# A minibinder along the sheet edge of an Azospirillum TonB family protein

The surface covered by this binder was the exposed edge of a β-sheet in a TonB family protein from Azospirillum, together with the helix beside it. In the starting design, a 63-residue minibinder, two strands paired with that edge, a third lay against the target's helix, and the binder's own helix crossed the face of the sheet.

Target sequence: MAGNRDGVAAAGSAAGTAMGSGMNGSAVADAGAGVGSGGADAMRVYLEEVRRRLQARLAVPAEARRLRLGGTVLVRFTVQGDGSVPGESMAVLSGPGVAVLERAALETVARTAPFPPPPKPATVEVPVLFAVSVR

Starting binder: MSEEIEVRPFIGLAVIYEDEDGNEVIIFLPPGPDEDMTPEEAEEFAREFRRLVRERLRERRRQ

Modelled complex:
Amino acid sequence: MAGNRDGVAAAGSAAGTAMGSGMNGSAVADAGAGVGSGGADAMRVYLEEVRRRLQARLAVPAEARRLRLGGTVLVRFTVQGDGSVPGESMAVLSGPGVAVLERAALETVARTAPFPPPPKPATVEVPVLFAVSVR
Amino acid sequence: MSEEIEVRPFIGLAVIYEDEDGNEVIIFLPPGPDEDMTPEEAEEFAREFRRLVRERLRERRRQ
């Protein structure tokens, strides 16, 4: 039963199989070892690390926890070739209008930077959900 | 204690960029499984994530 409930594994297999013909699907299949699709794969591996670092540093501000403030903040920032994040590249693209949450999201990026050097400089968009749950 | 309210943070990533051949590349990374999201939280994140991605794709196509 555990294997059947493991929709993640099935989705992963389907994504791999279905996406084998993605942007350059024939070339991806030709590579076989993941070399031919290196650009997107390398960036995905890099971004998984970036996400993990940001998630580890992300915390709910005490004010937001006390006042039960939540919402989704969309942050954008640019990672340069050396892994640095220019302060002027960081912006809130959308948010719940709750300054403490928007600042927390930006500060998390600032505190986590610099990141490891990326395969290519990239502008990253980061949806941060501060989920308000009733237990 | 149905009145107990908790705030929990979850983070994903989205990158939309153009590769060397001019193809649009979209990378989405949801929160990891060890974040222990409830089904409700996971559904909320997925809904917000899809909305944001569609909005960003629409903006890029206007370009």
């Amino acid at each position: 039963m555990a294997g059947n409930r493991d929709g993640v594994a099935a989705a992963g297999s389907a994504a791999g199989t279905a996406m084998g013909s993605g942007m350059n699907g024939s070339a991806v299949a030709d590579a076989g070892a993941g070399v031919g699709s290196g650009g997107a794969d390398a960036m995905r591996v890099y971004l998984e690390e970036v996400r993990r670092r940001l998630q580890a540093r992300l915390a709910v501000p005490a004010e937001a926890r006390r006042l039960r403030l939540g919402g989704t903040v969309l942050v954008r920032f640019t990672v340069q070739g050396d892994g640095s994040v220019p302060g002027e590249s960081m912006a809130v693209l959308s948010g719940p209008g709750v300054a403490v949450l928007e600042r927390a999201a930006l500060e998390t990026v600032a505190r986590t930077a610099p990141f490891p050097p990326p395969p290519k400089p990239a502008t990253v968009e980061v949806p941060v959900l501060f989920a308000v749950s009733v237990r | 204690m149905s009145e107990e309210i908790e705030v929990r943070p979850f983070i994903g990533l989205a990158v939309i960029y153009e590769d060397e051949d001019g193809n649009e590349v979209i990378i989405f990374l949801p929160p990891g499984p060890d974040e222990d999201m409830t089904p409700e939280e996971a559904e909320e994140f997925a809904r917000e994530f899809r909305r944001l991605v569609r909005e960003r794709l629409r903006e890029r196509r206007r370009q």

All structures and binding outcomes here were computed, and none was measured. Each trial made one or more replacements in the working design, the best binder up to that point, and was compared with it.

## The paired strands and their surroundings

Trial 1 was A14V, in the binder's second strand, where alanine made a backbone hydrogen bond with the target's Glu125. One would expect this variant to bind more tightly than the starting design, and it became the working design. Valine kept the bond and added no contact of its own, though the binder's Ile11 now reached the target's Arg51. Valine's preference for β-strands may have steadied the pairing.

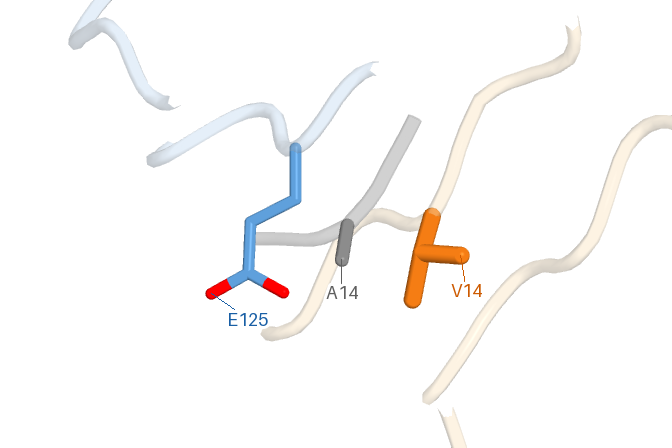
A14V beside the target's Glu125, with the old side chain gray, the new one orange and target residues blue. The close-ups each come from a single predicted structure, whose polar contacts are dashed; the text goes by what most predictions agree on, which may be fewer bonds.

Trial 2 combined E3N, E44V and F45L. The binder's Glu3 had touched the target's Val134, while in the helix Glu44 rested on the target's Leu129 and Phe45 spanned Pro127 and Leu129. Predicted binding was far weaker. Asn3 made a backbone bond to Arg135 and Val44 still met Leu129, but Leu45 reached only Pro127. Thinner coverage of the sheet is a plausible cause, although the replacements were not separated.

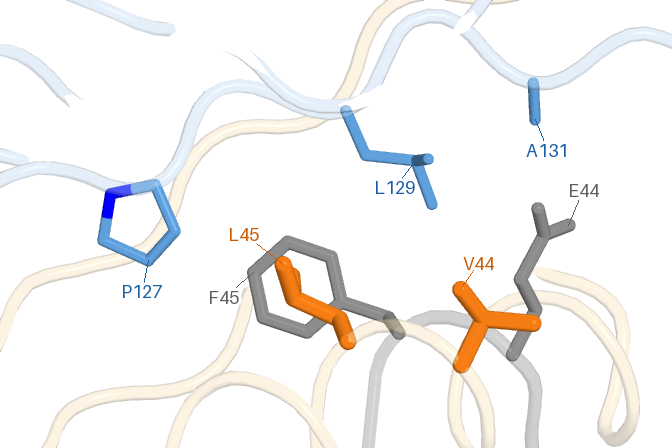
F45L and E44V with the target's Pro127, Leu129 and Ala131.

Trial 3, R56K, replaced a helix arginine that lay against the target's Glu125 and formed a salt bridge with it. Modelled affinity was about the same, so arginine stayed. Lysine kept the bridge without the close packing, suggesting that either positive side chain could serve.

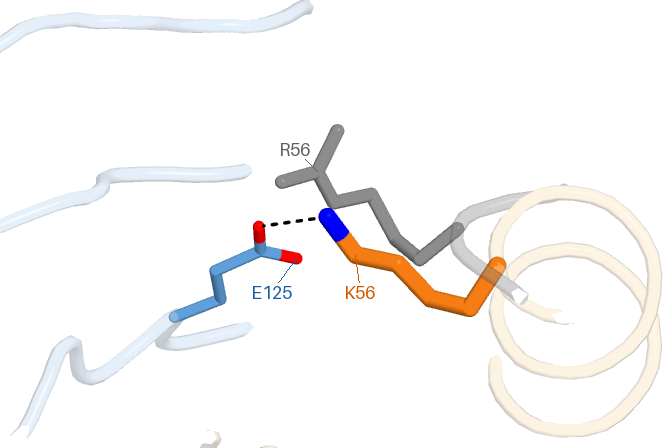
R56K and the target's Glu125, with the old binder superimposed on the new pose.

Trial 4 was S2A, near the binder's N-terminus, where serine only grazed the target's Arg135. One would expect this variant to bind about as tightly as the working design, and it was not kept. Alanine was just as peripheral, so the hydroxyl probably contributed little.

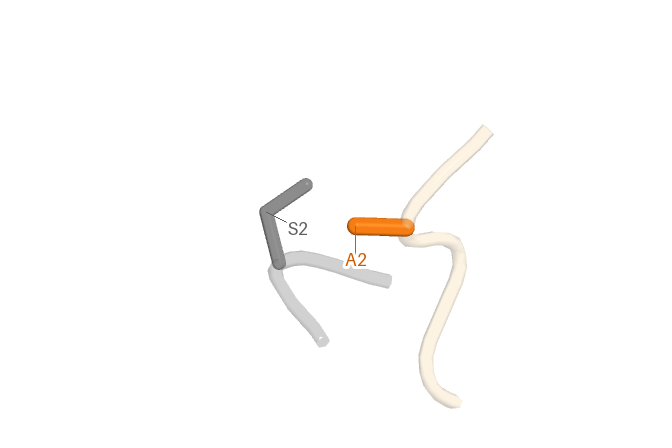
S2A, with no target residue close enough to be drawn.

Trial 5, F10V, changed a first-strand residue that paired with the backbone of the target's Leu129 and laid its ring against Ala131. The variant was predicted to bind far more weakly. It could not be placed reliably on the target, so its contacts are unknown. Valine suits strands, which suggests that the loss of the large ring outweighed any such benefit.

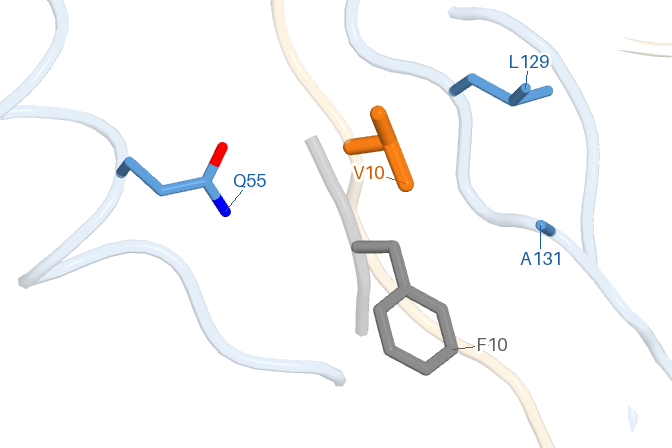
F10V with the target's Gln55, Leu129 and Ala131.

## Along the target's helix

Trial 6 brought together E4R, I16L and L29V. The binder's Glu4 had paired with the backbone of the target's Arg135, Ile16 had brushed Thr123, and Leu29 had rested on Arg44, Leu47 and Glu48 of the target's helix. Modelled affinity improved, and all three were carried forward. Arg4 kept the backbone bond, Leu16 made no lasting contact, and Val29 traded Arg44 for Arg51. The binder's Tyr17 also reached the target's Gly39 and Ala40. A better fit along the helix may have helped, but no single replacement can be credited.

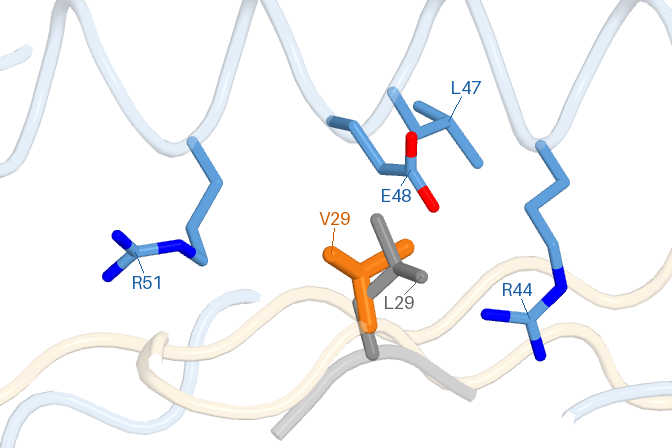
L29V with the target's Arg44, Leu47, Glu48 and Arg51.

Trial 7 combined M1N, I11L, L13V and E35D. The binder's Met1 had no regular partner. Ile11 and Leu13 filled the groove between the target's helix and sheet, the former against Leu54, Gln55, Val126 and Val128, the latter against Leu47, Val50, Arg51, Val124 and Val126. Glu35 touched the target's Gln55 and formed a salt bridge with Arg51.

The prediction favored the variant, which became the working design. Leu11 added packing against Arg51 and Leu58, while the smaller Val13 gave up Val50 and Val126. Asp35 kept the salt bridge, and Asn1 stayed free. Redistributing nonpolar bulk may have suited the groove, though these changes were only tested together.

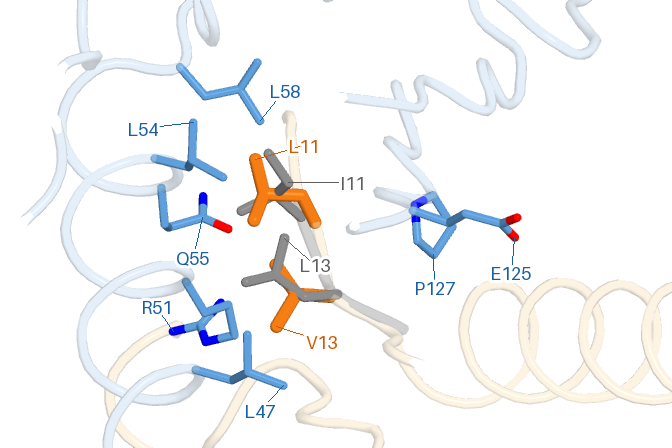
I11L and L13V with the target's Leu47, Arg51, Leu54, Gln55, Leu58, Glu125 and Pro127.

Trial 8 was P9A, in the first strand. Proline had touched the target's Leu58, Ala59, Val60 and Phe130, and its backbone hydrogen-bonded to Gln55. One would expect the variant to bind just about as tightly, and proline was retained. Alanine preserved the bond and the Leu58 and Phe130 contacts, so the ring's extra reach seemed dispensable.

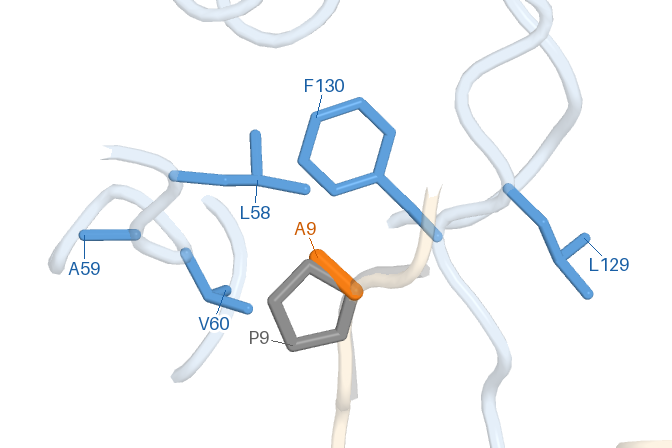
P9A with the target's Leu58, Ala59, Val60, Leu129 and Phe130.

Trial 9 made V13S, V29L and L57V. The binder's Val13 had touched the target's Leu47, Arg51 and Val124, and Val29 had touched Leu47, Glu48 and Arg51, while Leu57 had no stable target contact. Against the working design, predicted binding was far weaker. Ser13 only skimmed the groove, Leu29 moved back toward Arg44, and Val57 remained uninvolved. The binder's Leu11 also lost its backbone bond to Arg51. A small polar residue in a greasy groove is the likeliest culprit, though it was not tried alone.

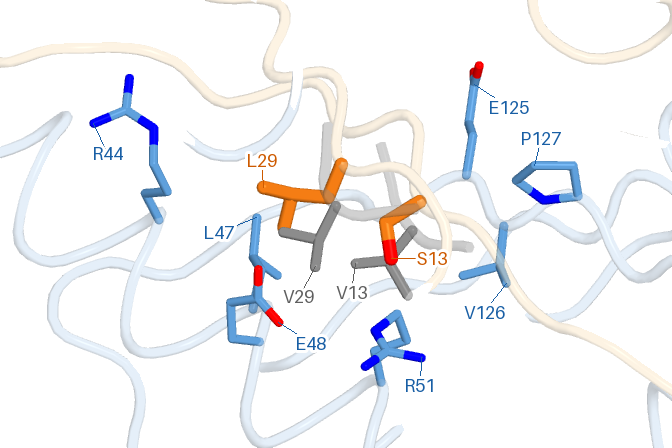
V13S and V29L with the target's Arg44, Leu47, Glu48, Arg51, Glu125, Val126 and Pro127.

Trial 10 rewrote part of the third strand with I26M, I27Y and F28P. Of the old residues only Ile27 consistently met the target, at Ala40, Met43, Arg44 and Leu47. Modelled affinity worsened. Tyr27 lost Arg44, Met26 only brushed the target's Ala11, and Pro28 found no steady partner. The binder's Tyr17 also left Gly39 and Ala40. The bulkier tyrosine may have fitted the helix less well, but its effect cannot be separated from the others.

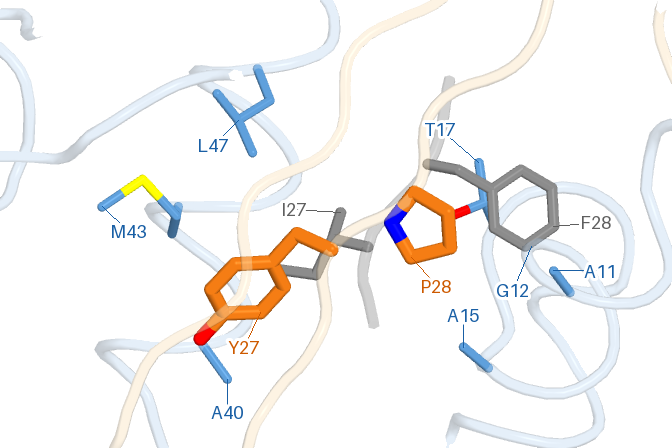
I27Y and F28P with target residues including Ala11, Ala40, Met43 and Leu47.

## The first strand and the target's C-terminal end

Trial 11 combined E6V, V7E and F10L. The binder's Glu6 had paired with the backbone of the target's Ser133 and formed a salt bridge with Arg135. Val7 had nestled against Val60, Arg68 and Phe130, and Phe10 had paired with Leu129 and covered Ala131.

One would expect this variant to bind far more weakly than the working design. The strand slipped in register: Val6 took over the nonpolar patch, and the binder's Ile5 and Glu7 inherited the backbone bonds to Ser133 and Ala131. The pairing with Arg135 vanished, and Leu10 kept only its backbone bond. Reversing the polar and nonpolar pattern probably drove the slip, and losing the ring may have added to the cost.

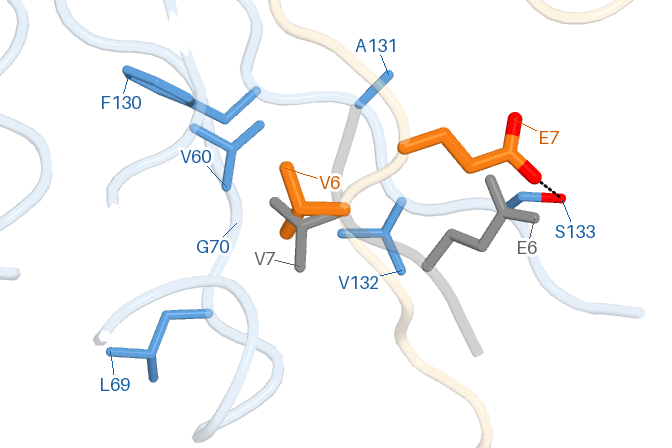
E6V and V7E with target residues including Val60, Leu69, Phe130, Ala131 and Ser133.

Trial 12, I5Y, replaced an isoleucine that leaned on the target's Arg68 and hydrogen-bonded to it through the backbone. The two designs were predicted to bind about equally, so isoleucine stayed. Tyrosine still touched Arg68 and reached Val134 but lost the bond, perhaps an even exchange.

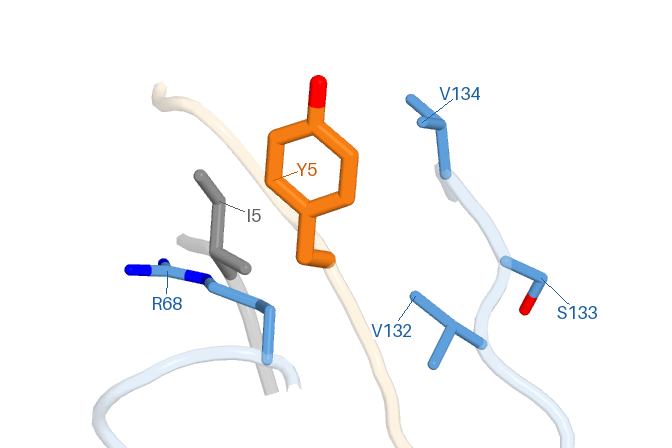
I5Y with the target's Arg68, Val132, Ser133 and Val134.

Trial 13 made I5T, V7I, V29I and D35N. The binder's Ile5 and Val7 had sat by the target's Arg68, with Val7 also on Val60 and Phe130. Val29 lay along the target's helix, and Asp35 formed the salt bridge with Arg51. Modelled affinity fell. Ile7 added Val132 and Ile29 kept valine's partners, but Thr5 lost the backbone bond to Arg68 and Asn35 offered Arg51 only a neutral hydrogen bond. The binder's Leu11 lost its bond to Arg51 too. A weaker hold on that arginine could explain the result, although no replacement was isolated.

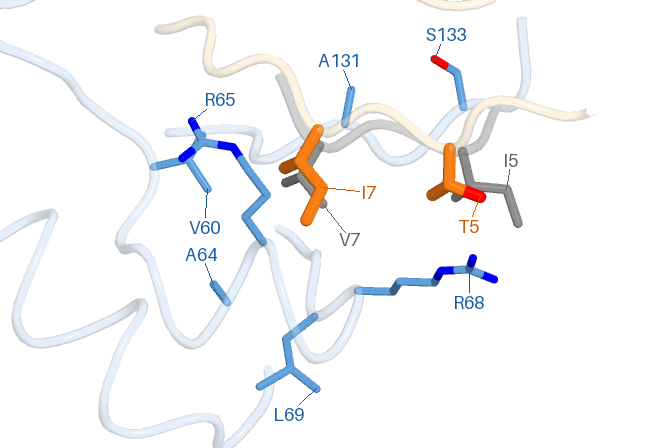
V7I and I5T with target residues including Val60, Ala64, Arg65, Arg68 and Leu69.

Trial 14 combined R4M, F10V and E20N. The binder's Arg4 and Phe10 had paired with the target's Arg135 and Leu129, the ring also touching Ala131, while Glu20 just grazed Ser37. One would expect this variant to bind far more weakly. Both backbone bonds survived, Met4 added packing against Arg135, and Asn20 brushed Lys120, but Val10 missed Ala131. Since F10V alone had been so costly in the predictions, it was the main suspect.

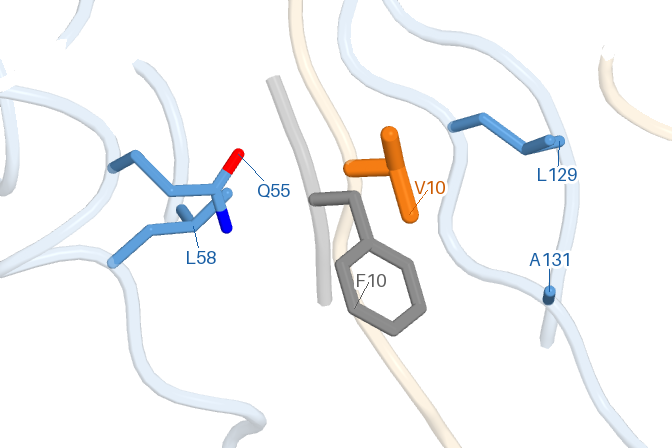
F10V with the target's Gln55, Leu58, Leu129 and Ala131.

## The binder's helix and the strands around it

Trial 15 was E48P, in the binder's helix, where glutamate rested against the target's Thr72. The variant was predicted to bind more tightly and became the working design. Proline touched the same threonine, and the binder's Arg56 lost its packing against Glu125. The contacts did not explain the gain, which was surprising for a residue that usually disturbs helices.

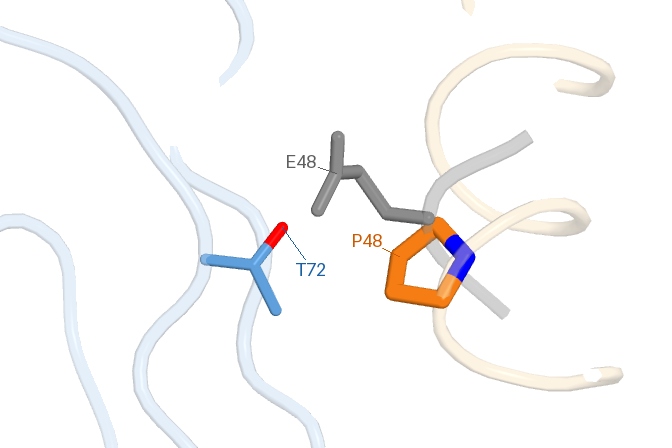
E48P beside the target's Thr72.

Trial 16, A46P, put a proline nearby, replacing an alanine that made no sustained contact with the target. Modelled affinity worsened. The pose shifted, Pro46 took the Thr72 contact from the binder's Pro48, and the binder's Leu52 left the target's Pro127. A second proline so close to the first may have distorted the helix.

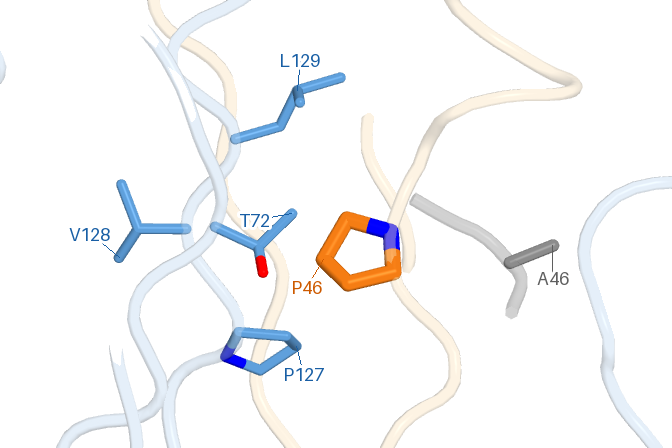
A46P with the target's Thr72, Pro127, Val128 and Leu129, the old binder superimposed on the new pose.

Trial 17 combined P9A, V15A and F28P. The binder's Pro9 had touched the target's Leu58, Val60 and Phe130, and Val15 had touched Leu47 and Val124. Phe28, in this working design, lay against the target's Ala11 and Ala27 and paired with the latter's backbone.

One would expect the variant to bind more tightly, and it was kept. The pose shifted: Ala9 gave up Val60, Ala15 gave up Val124, and the backbone of Pro28 hydrogen-bonded to Arg44. The binder's Leu16 now paired with Thr123 and lay against it and Glu125, so extended strand pairing may account for the gain. P9A alone had seemed neutral and F28P had belonged to a losing set, so the credit stays with the combination.

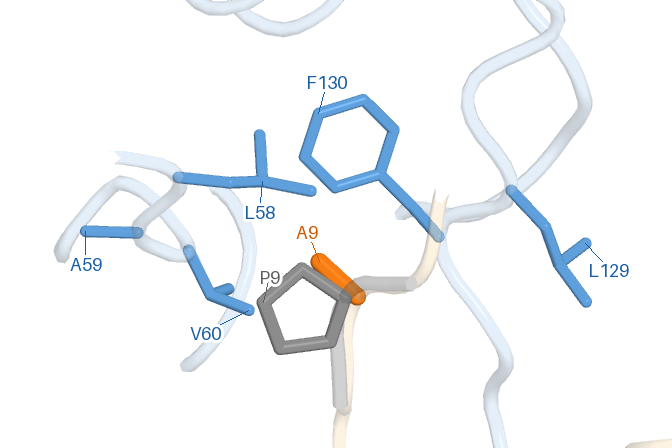
P9A with the target's Leu58, Ala59, Val60, Leu129 and Phe130.

## What the target wants from a binder

The trial 17 variant was the best overall, with a confidently modelled interface and far stronger predicted binding than the start. It carried M1N, E4R, P9A, I11L, L13V, A14V, V15A, I16L, F28P, L29V, E35D and E48P.

Final binder: NSERIEVRAFLGVVALYEDEDGNEVIIPVPPGPDDDMTPEEAEEFARPFRRLVRERLRERRRQ

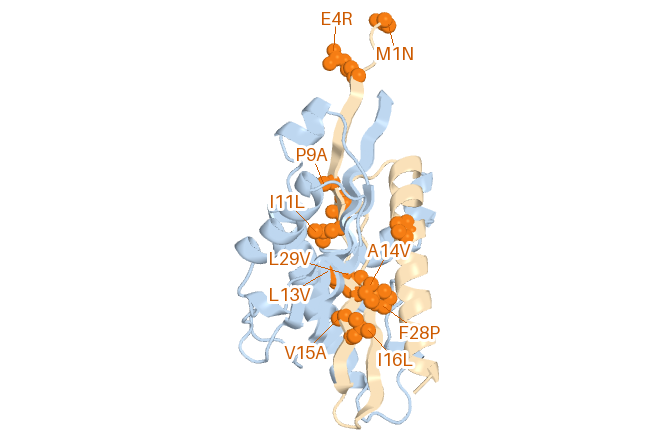
The final complex, with the target pale blue, the binder pale orange and side chains that differ from the start as orange spheres.

The predictions favored a long run of backbone pairing, from the binder's even-numbered positions 4 through 16 to the target's Arg135 through Thr123. Valine suited position 14. Every variant lacking Phe10 fared far worse, although the final design did without the ring's contact with Ala131, so that contact alone did not explain its value.

The favored designs presented nonpolar side chains to the groove and helix: Val7 by the target's Val60, Leu11 among Leu54, Leu58, Val126 and Val128, Val13 by Val124, and Ile27 and Val29 over Leu47. Alanine sufficed at positions 9 and 15. An acid at binder position 35 faced the target's Arg51, and a positive residue at 56 faced Glu125. In the binder's helix, Phe45 covered the target's Pro127 and Leu129, and proline was preferred to glutamate at 48.

The predictions argued most directly against valine at binder position 10 and a further proline at 46. With less certainty, because these came in combinations, they also disfavored serine at 13, a neutral residue at 35, a smaller side chain at 45, and reversing the polar and nonpolar pattern at 6 and 7.